# Substitutions in a minibinder against streptococcal EzrA

The target is the septation ring formation regulator EzrA from Streptococcus, or possibly one domain of it. The site is a long, mostly helical surface where leucines, alanines and aromatic residues lie among many acidic side chains.

Target sequence: MVREISRKVDHLEAVIKKYKAELDTLEDDYNFQRRQLEEAAFDLDDLNRSLNDYYEETYEEVAADLRQQEEDTSEAFMVLNNLIAEYMDATELSYQKERQHLDDKQEELFQAYQKERIGTEDAIDDCLAQRKRLLAF

Starting design, a two-helix minibinder of 92 residues: MSELKKEIKESFNEFLKEQIEIFKQAKKKLKKLIRRTGDPKLKKLLLIILDYVMKKSEEALEKILKFMRRRIRRLEEEEEEEEEEEEEEEEE

Modelled complex:
């Protein structure tokens, strides 16, 4: 009777130790994945800014060269303006799509992490309550 | 975790492919406009635009490719580190 209670308590303590190790792994995995998504988002933001800087630099260089020409440049500037606007609009659409995808993944990751963390913590609490009942004899 | 890093790499590769296509379509439209323009004065000005677009798009694509290669390589290195840590989990 006492030996059987002691064996059950030892088993519960082993299970609790395993769940606590699972919590540590879960936290580490979440932090690595969260960091990956955050870095990806910053990299995408930086890339989008670099592309907009490229569009501005291209416009300024072309405009300066066109202004040095003796010909009437009004049609050429219309072509240039339309070309740059098309680049910026297409790039912005592509950027927003990929940025939203990363944001959605960040929320999914957090919700999955919280669900698993709470479930594991509840399992530990159940084991602790069982152990407490066994030790009350 | 490996699937998440693969998905990030695919997202960056897709963004890069779209930027390459954007630059290609712009060059194609501009070259077509130059061939259809009958006014030699306008042709001259449009050729100036084309020269800048061709040079600058190559520079921009090179910067994007360098940036994306560096980011993809970092993701691959972190995958290798995770695999090594998982193999060591038997050490408790």
């Amino acid at each position: 009777m006492v030996r059987e209670i002691s064996r059950k308590v030892d088993h519960l303590e082993a299970v609790i130790k395993k769940y606590k190790a699972e919590l540590d792994t879960l936290e580490d995995d979440y932090n690595f994945q969260r960091r990956q998504l955050e870095e990806a988002a910053f990299d995408l933001d930086d890339l989008n800014r670099s592309l907009n800087d490229y569009y501005e630099e291209t416009y300024e260089e072309v405009a300066a060269d066109l202004r040095q020409q003796e010909e009437d440049t009004s049609e050429a500037f219309m072509v240039l303006n339309n070309l740059i606007a098309e680049y910026m609009d297409a790039t912005e659409l592509s950027y927003q799509k990929e940025r939203q995808h990363l944001d959605d993944k960040q929320e999914e990751l957090f919700q999955a992490y919280q669900k698993e963390r709470i479930g594991t913590e509840d399992a530990i609490d159940d084991c602790l309550a069982q152990r407490k009942r066994l030790l009350a004899f | 975790m490996s699937e998440l890093k693969k998905e990030i790499k695919e997202s960056f590769n897709e963004f890069l492919k779209e930027q390459i296509e954007i630059f290609k379509q712009a060059k194609k439209k501009l070259k077509k406009l130059i061939r259809r323009t009958g006014d030699p004065k306008l042709k001259k000005l449009l050729l100036i635009i084309l020269d800048y677009v061709m040079k600058k798009s190559e520079e921009a694509l090179e910067k994007i490719l360098k940036f994306m290669r560096r980011r993809i390589r970092r993701l691959e290195e972190e995958e290798e580190e995770e695999e090594e840590e998982e193999e060591e989990e038997e050490e408790e």

All structures and outcomes described here are computed rather than measured. Each design is built on and compared with the current lead, initially the starting design. Residues belong to the binder unless assigned to the target.

1. M1N+E7D+E18L+K44T is expected to weaken binding. Leu18 still touches target Ser94 but loses the hydrogen bond to it and the salt bridge to target Lys97. Asp7 gives up polar bonds to target His101 and Lys105, and Thr44 those to target Gln69 and Glu71, while Asn1 stays on target Phe32. The combined loss of polar contacts is a plausible cause.

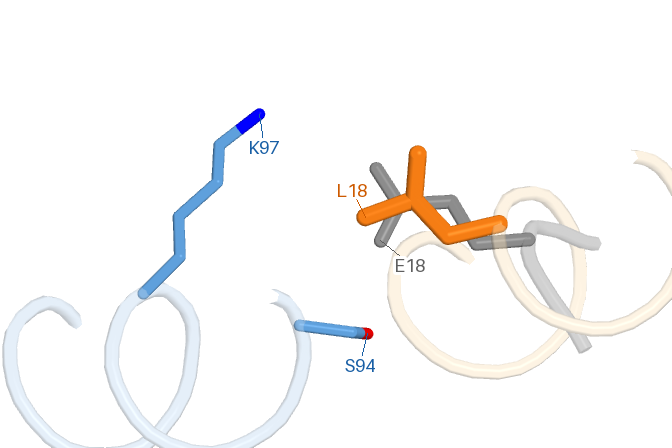
E18L beside target Ser94 and Lys97, with the old side chain gray, the new one orange and target residues blue. Dashes in these pictures mark polar contacts in a single prediction; only those that persist from model to model count as bonds in the text.

2. L4V+K41S+L42F+E82Y gives a predicted affinity gain and becomes the current lead. Glu82 only grazes target Phe32, whereas Tyr82 rests against it and hydrogen-bonds to target Asp29 and the backbone of target Asp28 and Asp29. Val4, Ser41 and Phe42 keep their predecessors' partners. A neutral ring probably suits this acidic, partly aromatic patch better than a carboxylate, although its contribution is not isolated.

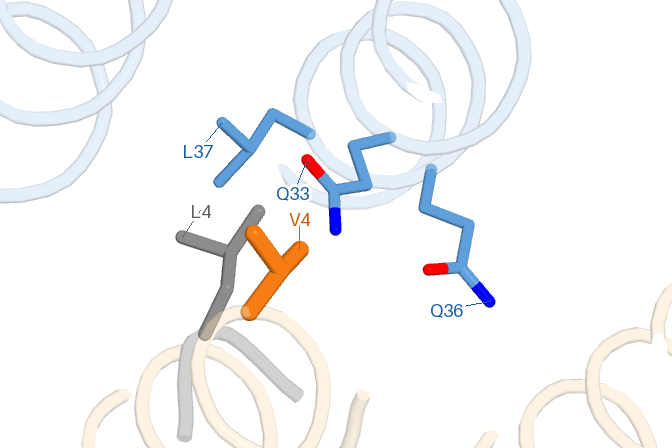
L4V with target Gln33, Gln36 and Leu37.

3. With F67Y+E79R+Y82F, predicted affinity is maintained, and the current lead stays. Tyr67 adds a hydrogen bond to target Asp46, while Phe82 keeps ring packing on target Phe32 but loses the tyrosine's hydrogen bonds. Position 79 remains peripheral. The hydroxyl gained may offset the one lost, or both may matter little.

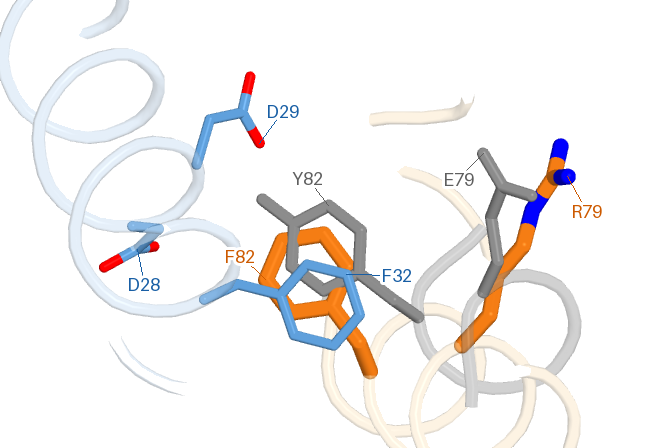
Y82F and E79R with target Asp28, Asp29 and Phe32.

4. For Q19Y+I22Y+K44I+I48S, the computed verdict on binding is strongly unfavorable. The binder cannot be placed reliably, so its new contacts are unknown. In the current lead, Gln19 hydrogen-bonds to target Thr91 and Ser94, Ile22 lies against target Tyr87 and Ala90, Lys44 pairs with target Glu71, and Ile48 meets target Asp65 and Gln69. The tyrosines may crowd the first helix's interface while the second helix loses support.

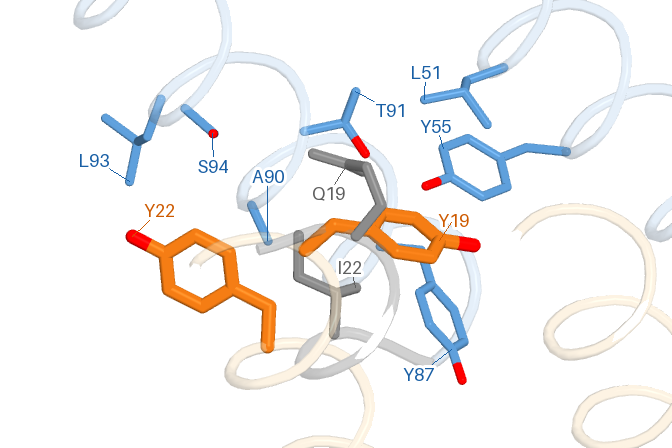
Q19Y and I22Y with target residues including Leu51, Tyr87, Ala90, Thr91 and Ser94.

5. If tested, L33I+L45Y+L46I+E86L is predicted to come out level with the current lead, so it is not kept. Both isoleucines preserve hydrophobic contact with target Val79. Tyr45 occupies the leucine's site and adds a hydrogen bond to the backbone of target Glu71, but Lys44 loses its salt bridge to that residue. Leu86 removes a negative charge near target Asp29, with no net benefit evident.

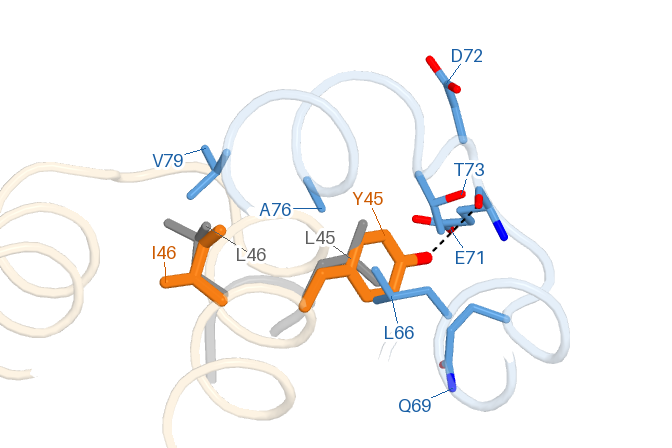
L45Y and L46I with target residues including Leu66, Glu71, Ala76 and Val79.

6. M1Y+E18Y+R71H is expected to reduce binding. Tyr18 keeps its packing but lacks the glutamate's bonds to target Ser94 and Lys97. His71 trades the arginine's salt bridge with target Asp43 for a hydrogen bond, and Tyr1 remains on target Gln33. Poorer polar pairing at position 18, position 71 or both could account for the decline.

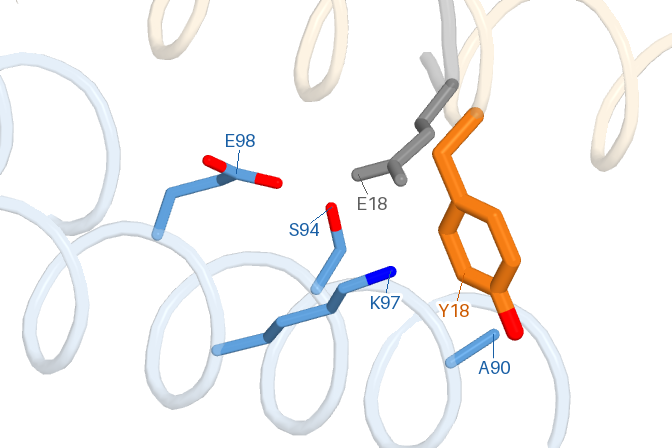
E18Y with target Ala90, Ser94, Lys97 and Glu98.

7. Q19L+L45S+K56S+Y82I gives predicted affinity parity and is not carried forward. Leu19 loses hydrogen bonds to target Thr91 and Ser94, and Ser45 scarcely reaches the leucine's site around target Leu66 and Ala76. Ser56 loses salt bridges to target Glu57 and Glu61, while Ile82 retains only target Phe32. The contacts do not explain why these losses are tolerated.

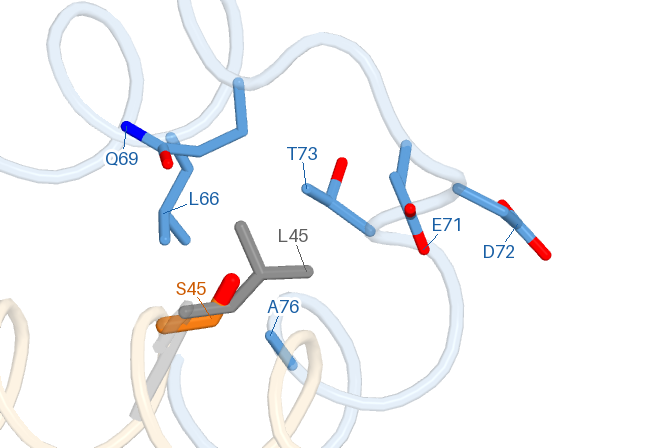
L45S with target residues including Leu66, Gln69, Thr73 and Ala76.

8. With I8E+R71H+E78I, predicted affinity worsens sharply. Ile8 sits against target Gln36, Leu37 and Ala40, but Glu8 keeps only the alanine, and the binder shifts position. His71 again forfeits the salt bridge to target Asp43, while Ile78 stays on target Phe32. A carboxylate in a largely nonpolar site is a likely cause, since it sheds water at a high cost, though R71H may contribute.

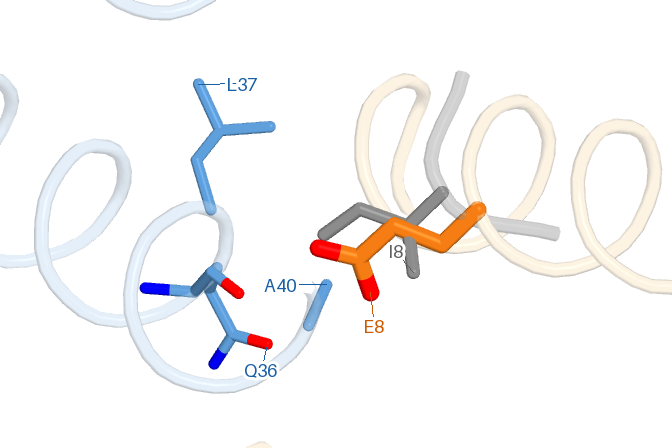
I8E with target Gln36, Leu37 and Ala40.

9. For S11V+F23Y+F67Y, the computed verdict on binding is favorable, and this design becomes the current lead. Val11 replaces a hydrogen bond to target Glu98 with packing and still meets target Leu102. Tyr23 and Tyr67 keep their rings on target Tyr87 and Leu47 while adding hydrogen bonds to target Tyr55 and Asp46, respectively. Hydroxyls on already seated rings plausibly help, but F67Y also appears in the neutral design 3, and the credit belongs to the set.

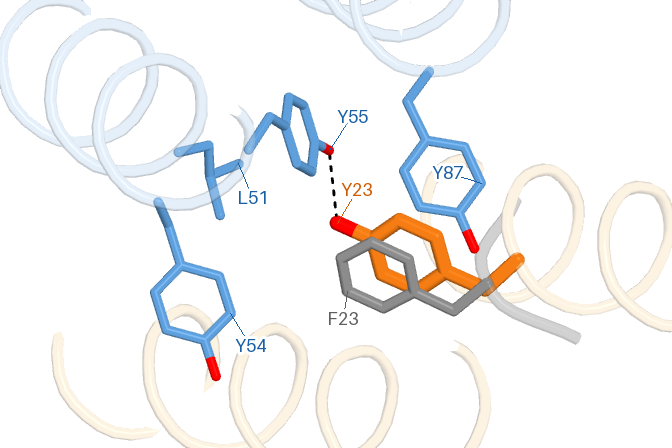
F23Y with target Leu51, Tyr54, Tyr55 and Tyr87.

10. If tested, E7Y+L45V+I49V+Y82E is predicted to fall behind the current lead. Both shorter valines lose packing on target Leu66, and Glu82 exchanges the tyrosine's contacts for a like charge beside target Asp29. Tyr7 gains contact with target His101. Since design 7 tolerates smaller residues at positions 45 and 82, the likelier causes are charge repulsion and the shortening of position 49, alone or together with 45.

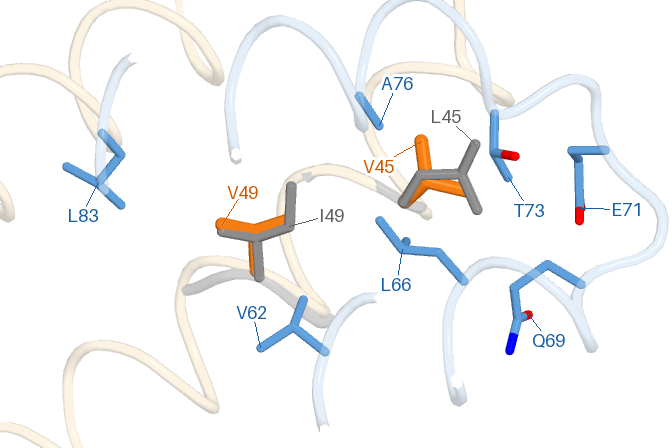
L45V and I49V with target residues including Val62, Leu66, Ala76 and Leu83.

11. E7L+E18Q+E59G is expected to leave binding as it is, and the current lead stands. Gln18 loses the salt bridge to target Lys97 but keeps the hydrogen bond to target Ser94 and forms another with target Glu98, formerly a like-charged neighbor. These changes may balance. Leu7 still touches target Lys105, while Gly59 gives up the hydrogen bond and most contact with target Tyr54.

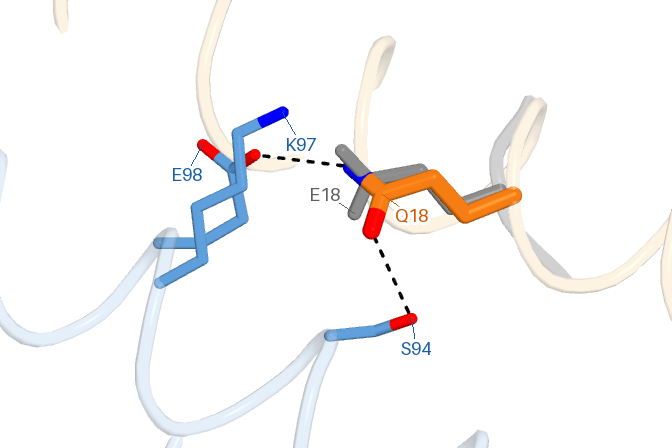
E18Q with target Ser94, Lys97 and Glu98.

12. F12S+E18M+L46K+E79Q gives a large predicted affinity loss. No dependable bound arrangement emerges, leaving only the old contacts to interpret. Phe12 covers target Ala40, Asp43 and Leu44, Leu46 meets target Val79, and Glu18 bonds to target Ser94 and Lys97; Glu79 is marginal. Removing a ring from one helix and adding charge at a hydrophobic contact on the other may undermine both.

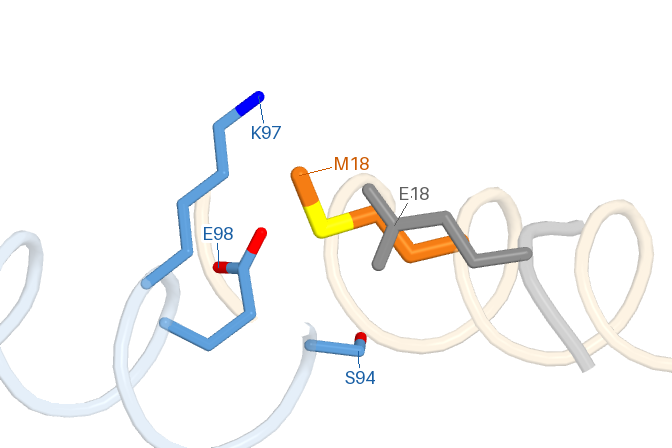
E18M with target Ser94, Lys97 and Glu98.

13. With E18Q+L45N+V53F, predicted affinity holds steady, and the set is not adopted. Phe53 rests on target Leu83 and Tyr87, which the valine hardly reaches. Asn45 keeps target Leu66 and Ala76 but releases target Gln69, Glu71 and Thr73, and Gln18 again bonds to target Ser94 and Glu98. The larger ring may compensate for the thinner packing at position 45.

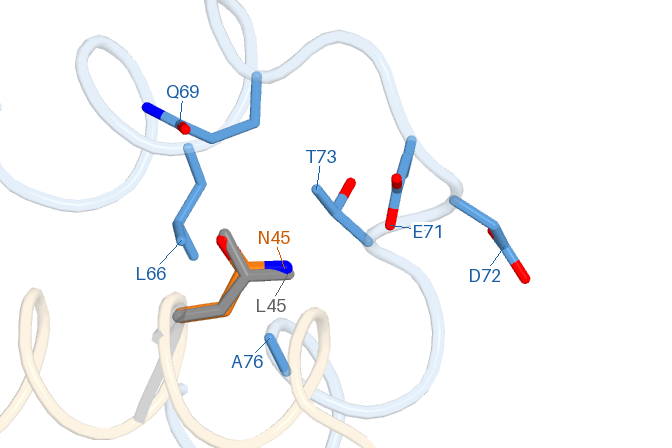
L45N with target residues including Leu66, Gln69, Glu71 and Ala76.

14. For E7D+F42L+K56R+R74Q, the computed verdict on binding is neutral, leaving the current lead in place. Arg56 reproduces the lysine's salt bridge to target Glu61, and Leu42 covers target Glu75 and Ala76 as the phenylalanine does. Asp7 gains a salt bridge to target Lys105, while Gln74 stays at the fringe. Largely conserved chemistry probably explains the tie.

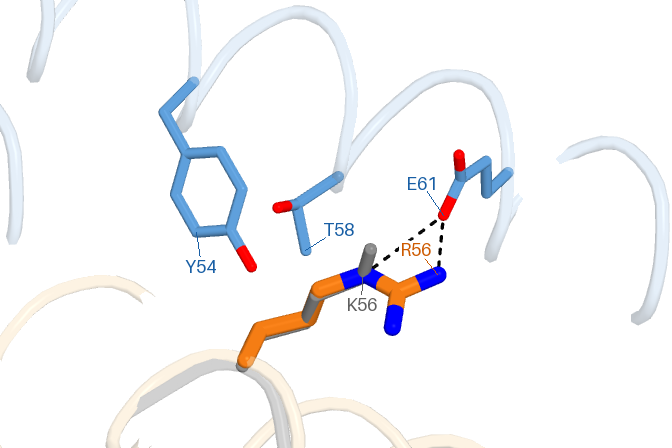
K56R with target Tyr54, Thr58 and Glu61.

15. If tested, F15S+L45F+E59I+E79Y is predicted to trail the current lead. Phe15 nests among target Leu44, Leu47, Leu51, Ser94, Tyr95 and Glu98, a pocket that serine leaves mostly empty. Phe45 keeps the leucine's partners, Ile59 loses a hydrogen bond to target Tyr54, and Tyr79 gains packing on target Phe32. The vacated pocket is the most plausible cause.

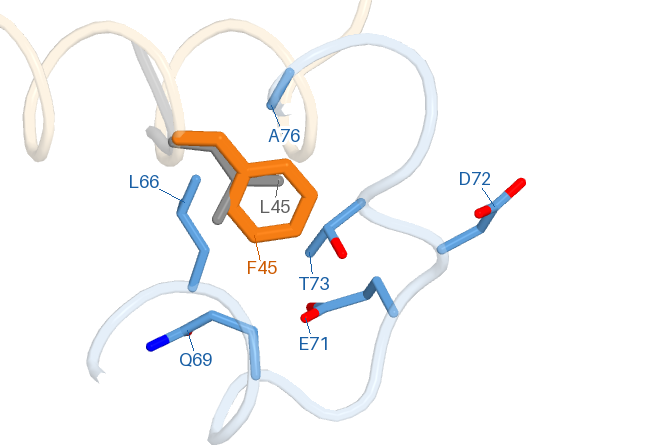
L45F with target residues including Leu66, Gln69, Thr73 and Ala76.

16. E18Q+A60S+E86R is expected to leave binding unchanged and is not kept. Gln18 again swaps the salt bridge with target Lys97 for a hydrogen bond to target Glu98, and Ser60 stays against target Tyr54. Arg86 removes a like charge near target Asp29 but only brushes target Thr25, suggesting that it lies too far out to matter.

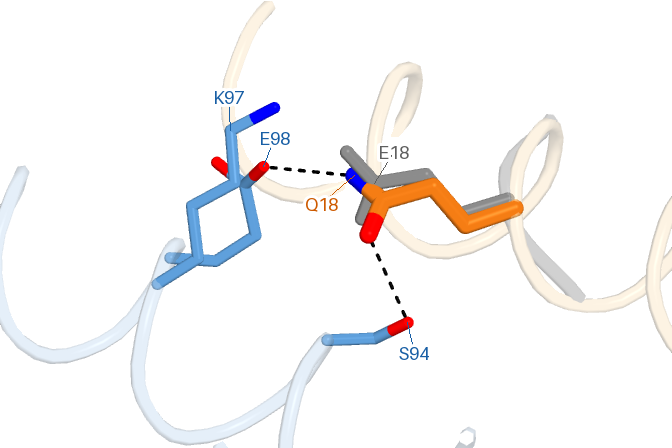
E18Q beside target Ser94, Lys97 and Glu98.

Design 9 is the best overall. It carries L4V+S11V+F23Y+K41S+L42F+F67Y+E82Y and is predicted to bind far better than the starting design, with a confidently modelled interface.

Final sequence: MSEVKKEIKEVFNEFLKEQIEIYKQAKKKLKKLIRRTGDPSFKKLLLIILDYVMKKSEEALEKILKYMRRRIRRLEEEEEEYEEEEEEEEEE

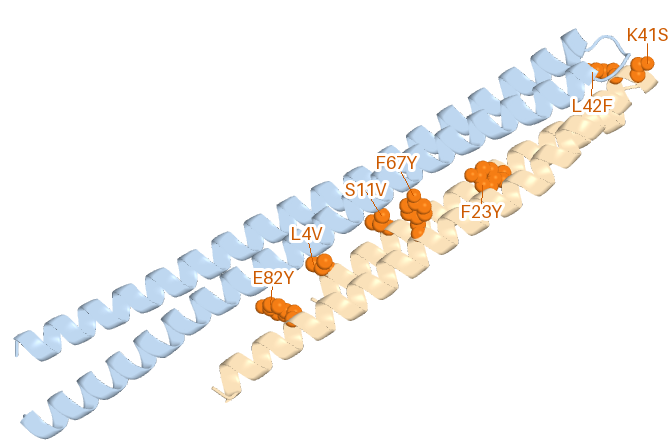
The final complex, with the target pale blue, the binder pale orange and side chains that differ from the start as orange spheres.

Because substitutions are made in groups, preferences at single positions are inferences. The predictions favor a hydrophobic strip along both binder helices. On the first, this means an aliphatic Ile8 against target Leu37 and Ala40, and large rings at Phe12 and Phe15 around target Leu44. On the second, it means Leu46 or isoleucine on target Val79, and Ile49 on target Leu66 and Ala76.

The favored designs also place tyrosines where a ring can pack and a hydroxyl can bond: Tyr23 at target Tyr55, Tyr67 at target Asp46, and Tyr82 at target Asp29 and Phe32. Val11 accompanies them, against target Leu102. Position 18 fares best as glutamate or glutamine, bonded to target Ser94, and position 71 as arginine, paired with target Asp43. Positions 45, 56 and 86 accept varied side chains.

The predictions disfavor designs that put charge at position 8 or 46, shrink position 12, 15 or 49, or return an acid to position 82. They also argue against hydrophobic or aromatic residues at position 18, histidine at 71, replacement of Lys44, and paired tyrosines at 19 and 22.